# Designing a minibinder for a Nocardiaceae helix-turn-helix regulator

The site on this helix-turn-helix transcriptional regulator from Nocardiaceae mixes nonpolar side chains with glutamates, arginines and exposed backbone. A binder has to cover the greasy parts without stranding the neighboring charged and polar groups away from water.

Target sequence: MTQDEPKMGHGLGAEMPQSGVRGFSPQALDDAMRRKGAGRDDLADAIGVSRQSVGSWVAGRSVPTPALLVSAARWLDLSPADLAPVPADRLRIADLRVRAGLTQREAAEALDVGSTTITEVERGRRQFKSELGERMAEIYGVDYSIIDAAWKRTVAARQARLDSL

Starting binder, 64 residues: NPPRITPELLAELKQAAREEIYRQFAPSFAAVGDNPQAQIKLRIQRLREIMKAYSYLDDLAAAQ

Predicted structure:
């Protein structure tokens, strides 16, 4: 499955900006592979993808899926945060899902909600009751306070974008 | 008549059920260590058990 690349602005390409791994750093990946002495073939074999996929990530032409990000990080003895270094005080809800290794669809299934619920929550367009927040904390493997803080940042980012229009 | 399961008691019962389910899953989490794919699978399974318990308790409270 081809991964979406982030794109500035409001483009309508097949790869939507909000469906990828936010903050994925091709440089961080390349540096980590060099430190391990691993070539592209080595990582590809370890996590079950083609050499071409790894090359595309390193070149910045695509981003790994959340599951592949987590697998790559684990094999490199790193965390997802090391490969997608969003600072802890800037994490949004979508970042927590990605770090759990889940696509939006997988998260919706695990949380027993519709896919549009996850999409709208992650865009800051839909509030949720504490019950869903508790399920997110459970599935994403973080304290509820981390969910709450990430939600506030998600809403704040939406508001800032609206204010800039 | 006052309800047999007050909202406060319902919350206590849910917390107790959650704690028991966490205890039941602890050996499984210990067995998989920091394997991320195994951990997410266990978190999903554990949540499903918690939601079943909560649904049962909600039904009991509603039936009184």
């Amino acid at each position: 499955m081809t991964q979406d690349e982030p794109k500035m602005g409001h483009g309508l390409g097949a790869e939507m900006p909000q469906s990828g791994v936010r903050g994925f750093s091709p440089q961080a990946l390349d540096d980590a592979m060099r430190r391990k002495g691993a070539g592209r073939d080595d990582l590809a074999d370890a996590i079950g993808v083609s050499r071409q996929s790894v090359g595309s990530w390193v070149a910045g032409r695509s981003v790994p899926t959340p599951a592949l990000l987590v697998s790559a990080a684990r094999w490199l003895d790193l965390s997802p945060a090391d490969l997608a270094p969003v600072p802890a005080d800037r994490l949004r809800i979508a970042d927590l899902r990605v770090r759990a290794g889940l696509t939006q669809r997988e998260a919706a299934e695990a949380l027993d909600v519709g896919s549009t619920t996850i999409t709208e929550v992650e865009r800051g367009r839909r509030q949720f009751k504490s019950e869903l927040g508790e399920r997110m904390a459970e599935i994403y493997g973080v304290d509820y306070s981390i969910i709450d803080a990430a939600w506030k940042r998600t809403v704040a980012a939406r508001q800032a974008r609206l204010d800039s229009l | 008549n006052p309800p047999r399961i007050t909202p406060e008691l319902l919350a206590e019962l849910k917390q107790a059920a959650r704690e028991e389910i966490y205890r039941q899953f602890a050996p499984s989490f210990a067995a998989v260590g920091d394997n991320p794919q195994a951990q997410i699978k266990l978190r999903i399974q554990r949540l499903r058990e918690i939601m079943k318990a909560y649904s049962y308790l909600d039904d009991l409270a509603a039936a009184q």

All structures here are computed, and each change in binding is a prediction rather than a measurement.

The binder's second helix supplies most of the starting interface. Its beginning and the preceding loop meet target Val70, Ser71 and Arg74, and later turns cross target Leu102, Ala110 and the stretch from Arg135 to Gly141. From the first helix, binder Arg18 and Tyr22 reach target Glu138. Each step mutates the current lead, meaning the best binder so far.

## 1. Ile44→Phe

Ile44→Phe sharply decreases predicted affinity. In the second helix, Ile44 rests against target Ala110 and Ile139, whereas the variant cannot be placed reliably on the target. An aromatic ring may be too bulky for that space.

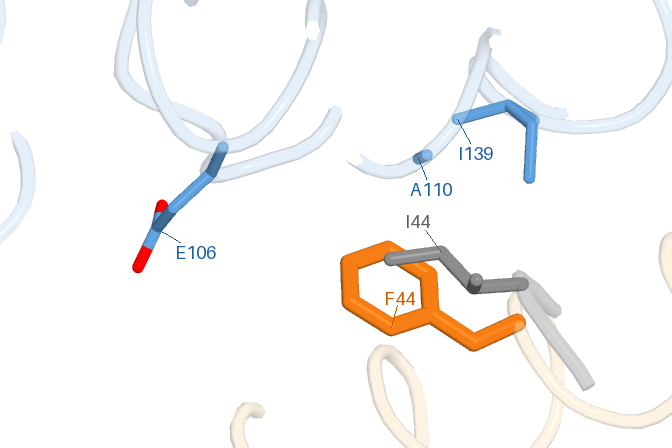
Ile44→Phe, with the old side chain in gray, the new one in orange, and target Glu106, Ala110 and Ile139 in blue. Only one of the repeated predictions is pictured each time, with dashes for its possible hydrogen bonds; the text counts only contacts that most of the models share.

## 2. Pro36→Phe and Arg43→Ile

With Pro36→Phe and Arg43→Ile, the design scores far below the current lead. Pro36 opens the second helix against target Val70 and Arg74, while Arg43 lies across target Ile139 and Gly141. No dependable complex emerges, and either mutation could be responsible.

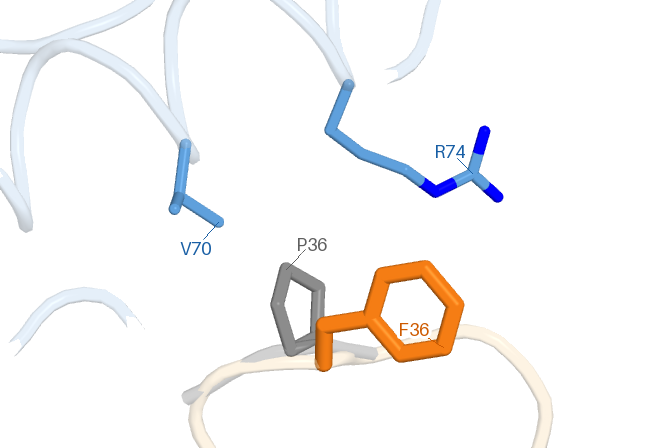
Pro36→Phe laid onto the earlier pose, beside target Val70 and Arg74.

## 3. Asn35→Asp and Met51→Gln

Asn35→Asp and Met51→Gln make the design more likely to bind, by the model, and both are carried forward. Loop residue Asn35 has no lasting contact, but aspartate settles against target Arg74, whose charge it complements. Gln51 only grazes target Arg135, where methionine packed, and binder Arg48 gains a hydrogen bond to the backbone of target Ala110. Charge attraction is a plausible explanation, though neither mutation is tested alone.

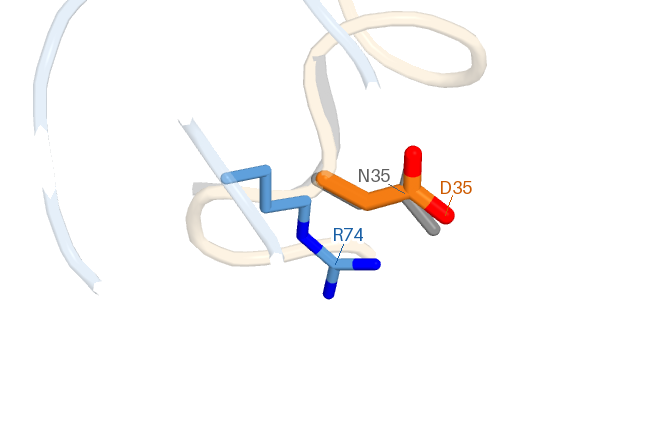
Asn35→Asp beside target Arg74.

## 4. Arg43→Leu and Ile50→His

Predicted affinity decreases steeply with Arg43→Leu and Ile50→His. In the current lead, Arg43 hydrogen-bonds to the backbone of target Ile139, and Ile50, two turns along, skims target Glu138. Leucine's side chain cannot make that bond, which may be why the variant's placement is uncertain, although histidine could contribute.

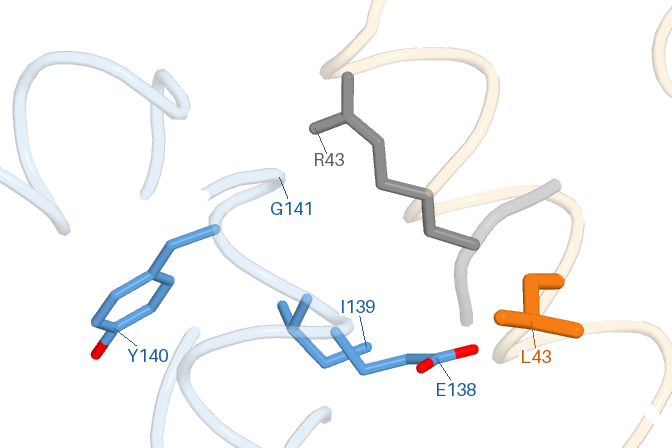
Arg43→Leu overlaid on the earlier pose, with target Glu138 through Gly141.

## 5. Arg43→Met

Arg43→Met alone scores far below the current lead and leaves the binding geometry unresolved. Methionine is long and flexible, but has neither a charge nor a donor for the backbone of target Ile139. Nonpolar contact by itself appears insufficient here.

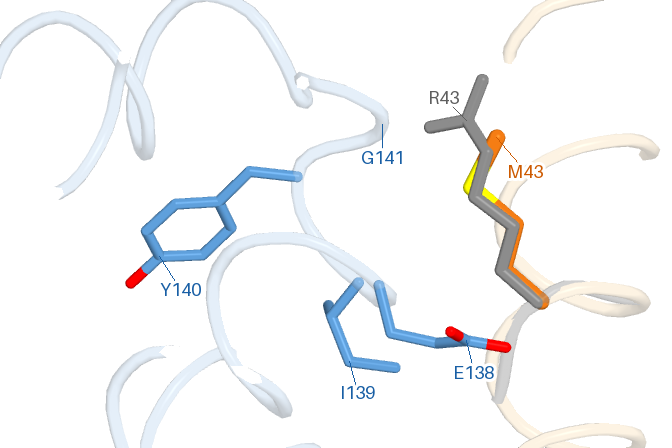
Arg43→Met on the earlier pose, near target Glu138 through Gly141.

## 6. Gln37→Val and Leu47→Tyr

The model finds a design with Gln37→Val and Leu47→Tyr much less likely to bind. Gln37 only brushes target Ala67 and Ser71, while Leu47 nestles among target Arg135, Glu138 and Ile139. Crowding by tyrosine is a reasonable suspicion, but there is no trustworthy complex to confirm it.

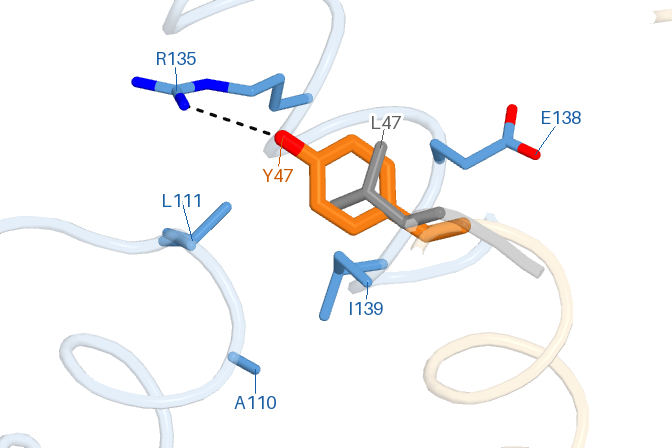
Leu47→Tyr among target Ala110, Leu111, Arg135, Glu138 and Ile139.

## 7. Ile40→Leu

Ile40→Leu increases predicted affinity and joins the current lead. From the second helix, isoleucine makes glancing contact with target Ala100, Leu102 and Ile139. Leucine sits firmly against Leu102, although binder Arg43 loses its packing against Ile139 while keeping the hydrogen bond. The two side chains are isomers, so the gain probably reflects shape, with leucine branching farther from the backbone.

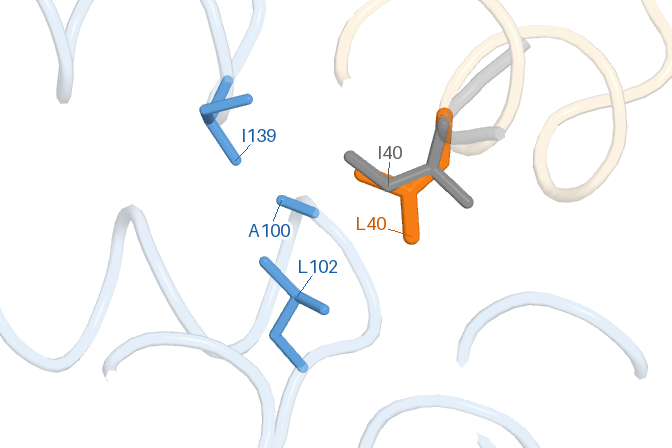
Ile40→Leu facing target Ala100, Leu102 and Ile139.

## 8. Arg43→Phe

After Arg43→Phe, the design scores far below the current lead. Arginine bonds to the backbone of target Ile139 and leans on Gly141, where a target helix ends. A rigid, nonpolar ring seems a poor partner for the carbonyl oxygens exposed there, and the variant finds no convincing fit.

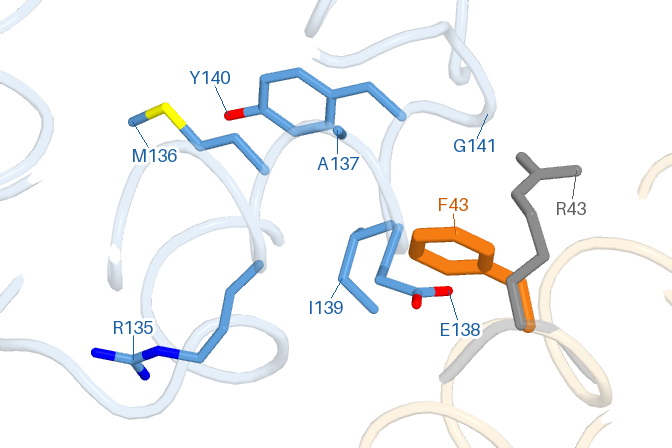
Arg43→Phe superimposed on the earlier pose, with target Arg135 through Gly141.

## 9. Arg43→Gln and Leu47→Met

Combining Arg43→Gln with Leu47→Met greatly decreases predicted affinity. Glutamine can donate hydrogen bonds, but it is neutral and may not reach the backbone of target Ile139. Methionine gives up leucine's branched shape against target Arg135, Glu138 and Ile139. The complex is poorly defined, and the effects cannot be separated.

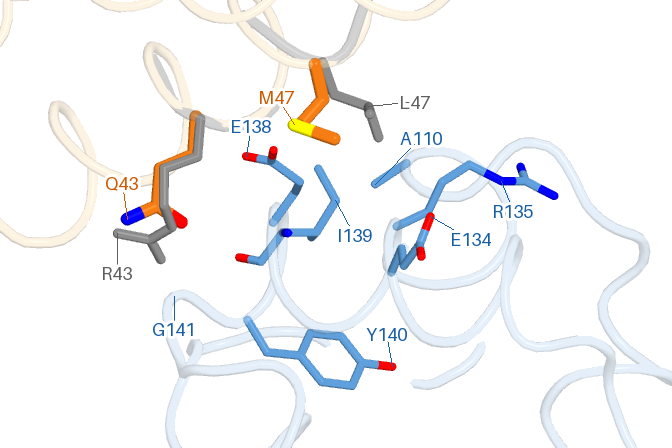
Arg43→Gln and Leu47→Met on the earlier pose, near target Ala110, Arg135, Glu138, Ile139 and Gly141.

## 10. Arg43→Lys

Arg43→Lys leaves the design much less likely to bind, by the model, with no reliable placement. Lysine keeps the positive charge, so charge alone seems inadequate. The backbone around target Ile139 probably favors the reach and flat array of donors in arginine's guanidinium group.

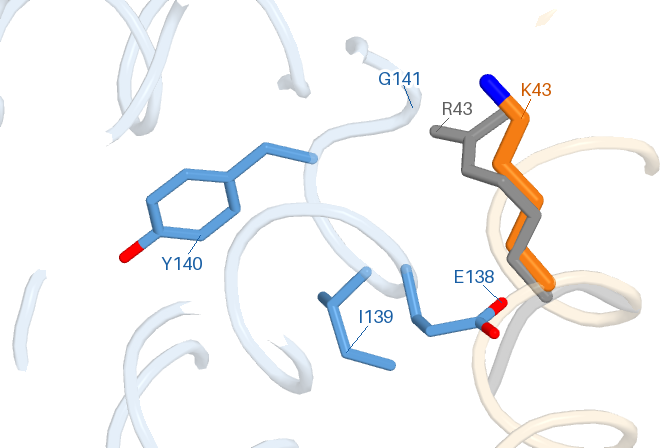
Arg43→Lys laid onto the earlier pose, with target Glu138 through Gly141.

## 11. Asp35→Leu

Asp35→Leu brings a large decrease in predicted affinity. In the current lead, Asp35 lies against target Arg74 and forms a salt bridge with it. Leucine removes that attraction and puts a greasy group in a polar loop, which may explain why the variant has no settled position.

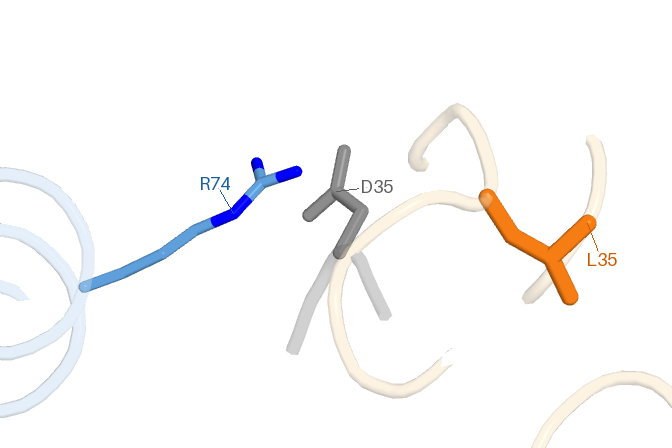
Asp35→Leu on the earlier pose, beside target Arg74.

## 12. Pro36→Tyr and Leu40→Pro

Together, Pro36→Tyr and Leu40→Pro score far below the current lead. Tyr36 keeps proline's contact with target Val70 but not with Arg74, and binder Asp34 loses its salt bridge to that arginine. Pro40 hardly reaches target Ala100 and Leu102, and proline may also distort the helix. Binder Arg43 regains packing against target Ile139 and binder Arg48 pairs with target Asp112, evidently without compensating.

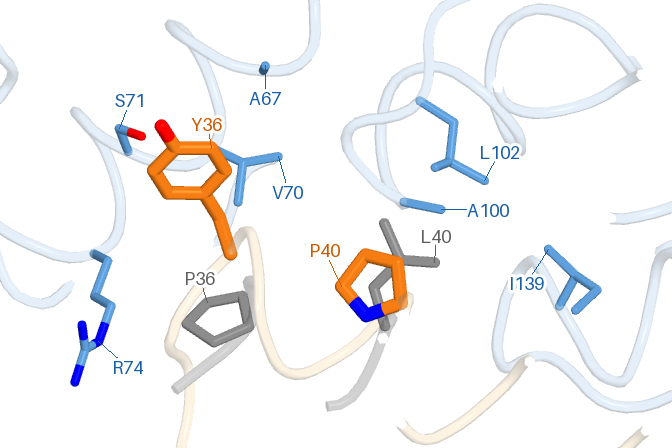
Pro36→Tyr and Leu40→Pro, with target Val70, Arg74, Ala100 and Leu102.

## 13. Tyr22→Trp and Leu47→Lys

By the model, Tyr22→Trp with Leu47→Lys is far less likely to bind. Tyr22 touches and hydrogen-bonds to target Glu138, and tryptophan lacks its hydroxyl. Lysine would bring a positive charge to where Leu47 meets target Arg135 and Ile139. Either could account for the failure to find a credible complex.

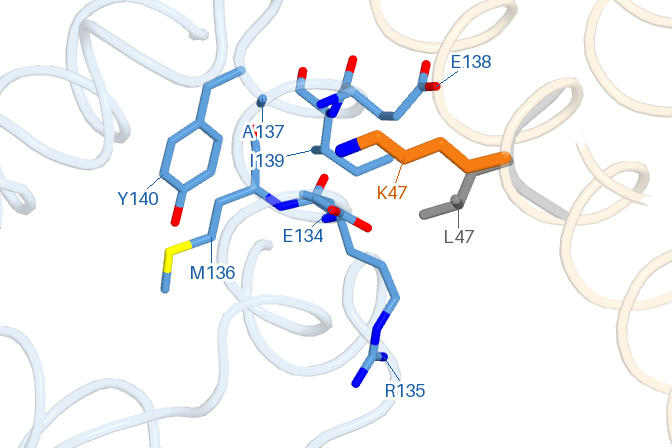
Leu47→Lys overlaid on the earlier pose, with target Glu134 through Tyr140.

## 14. Ala16→Gly and Ile50→Arg

Ala16→Gly and Ile50→Arg score above the current lead, and both are kept. Position 16, in the first helix, has no persistent target contact before or after. Arg50 replaces a faint contact with target Glu138 by a salt bridge to Glu134, and binder Gln51 now rests against target Arg135. Meanwhile, binder Arg18 loses its bridge to target Glu138, and binder Arg48 its bond to target Ala110. The new charge pair is the likeliest benefit, but it is not isolated.

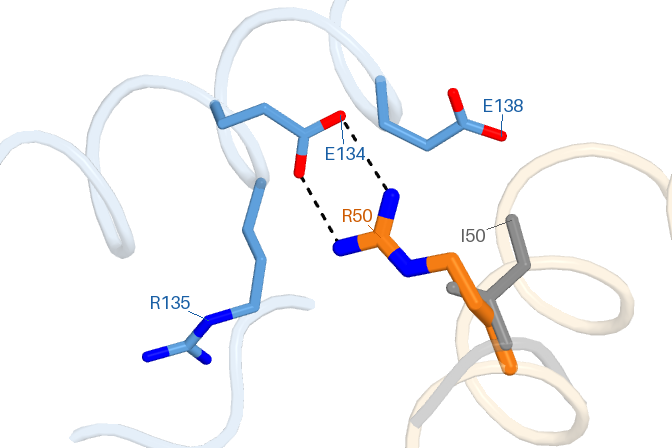
Ile50→Arg near target Glu134, Arg135 and Glu138.

## 15. Gln37→Val

Gln37→Val leaves predicted affinity essentially unchanged, and glutamine stays. Its hydrogen bond to target Ser71 gives way to a slight touch, so that bond appears to add little. This points toward Leu47→Tyr as the problem in step 6, although the lead has since changed.

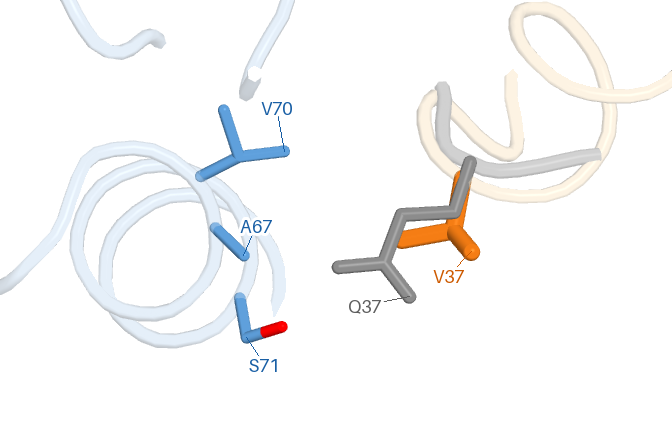
Gln37→Val beside target Ala67, Val70 and Ser71.

## 16. Pro36→Ile

With Pro36→Ile, predicted affinity decreases sharply. Proline fits against target Val70 and Arg74, whereas the isoleucine variant cannot be positioned with confidence. Both are nonpolar, so proline's compact ring, or its ability to start a helix, probably matters.

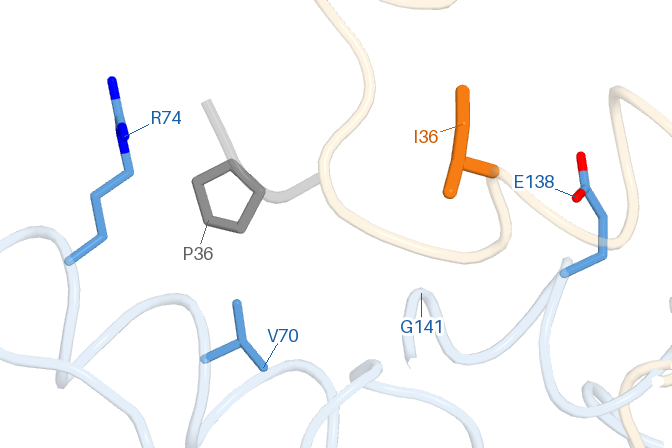
Pro36→Ile on the earlier pose, with target Val70, Arg74, Glu138 and Gly141.

## 17. Asp35→Gly and Arg43→Glu

Asp35→Gly plus Arg43→Glu scores far below the current lead and yields no clear binding mode. Glycine removes the side chain that meets target Arg74. Arg43 by now bonds to the backbones of target Glu138 and Ile139, whose carbonyls would be expected to repel glutamate. Both mutations may contribute.

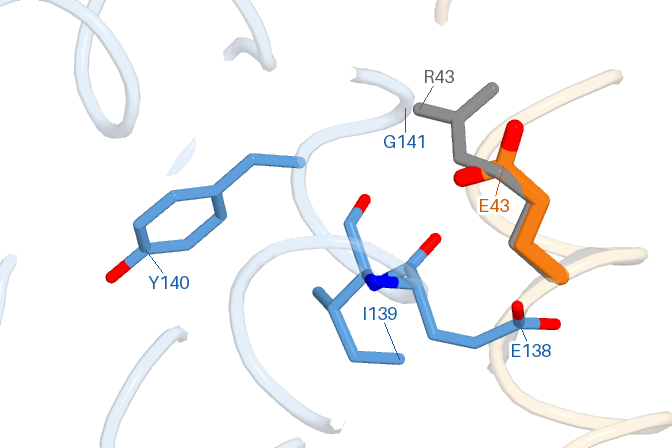
Arg43→Glu superimposed on the earlier pose, near target Glu138 through Gly141.

## 18. Leu40→Ala and Arg50→Ile

Leu40→Ala and Arg50→Ile make binding much less likely, by the model. Ala40 loses target Leu102 and only grazes Ala100, while Ile50 trades the salt bridge with target Glu134 for marginal contact with Glu138. Binder Arg18 recovers its bridge to Glu138, but binder Gln37 and Arg43 lose their hydrogen bonds to target Ser71 and Glu138, respectively, and Gln51 its packing against target Arg135. The cost cannot be assigned to either mutation alone.

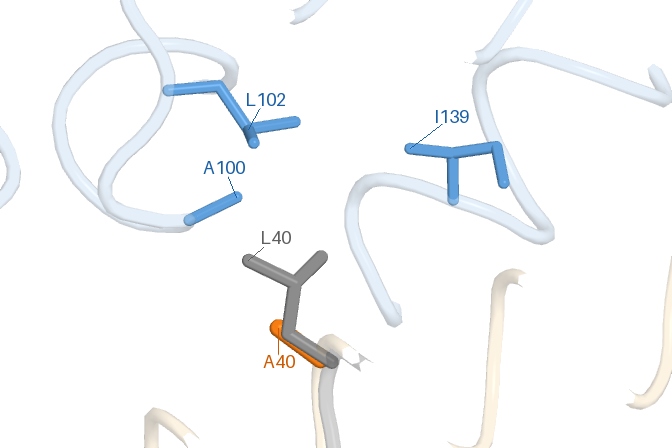
Leu40→Ala facing target Ala100, Leu102 and Ile139.

## The resulting design

The best design comes from step 14 and scores far above the start. It carries Ala16→Gly, Asn35→Asp, Ile40→Leu, Ile50→Arg and Met51→Gln.

Final sequence: NPPRITPELLAELKQGAREEIYRQFAPSFAAVGDDPQAQLKLRIQRLRERQKAYSYLDDLAAAQ

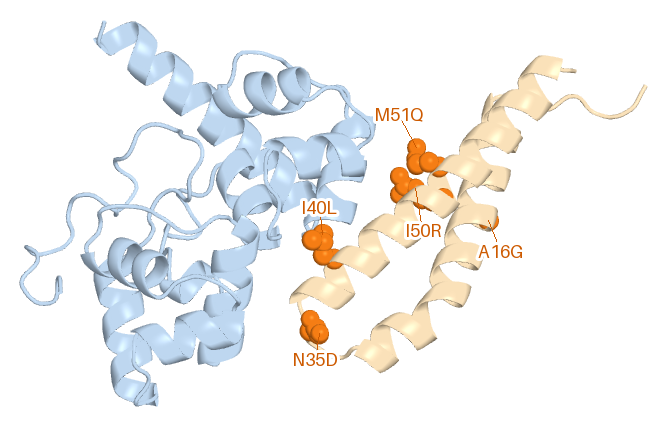
The whole final complex, with the target pale blue, the binder pale orange, and side chains that differ from the start as orange spheres.

## What this target wants

The predictions favor a helix with a closely fitted aliphatic center: Leu40 against target Leu102, and Ile44 and Leu47 around target Ile139. Beside it they favor arginine at binder position 43, bonding to the backbone of target Glu138 and Ile139. Methionine, phenylalanine and even lysine each score far lower there.

At the edges, the favored design matches charges. Binder Asp34 and Asp35 face target Arg74, with Pro36 against target Val70. Binder Arg18 and Arg50 pair with target Glu134, while Arg46 and Tyr22 engage target Glu138, though most of these polar contacts are not tested individually. Position 37 accepts glutamine or valine.

The predictions argue against replacing Arg43 or Pro36, putting leucine at 35, or placing phenylalanine at 44. On the weaker evidence of paired mutations, they also disfavor alanine or proline at 40, and tyrosine, methionine or lysine at 47.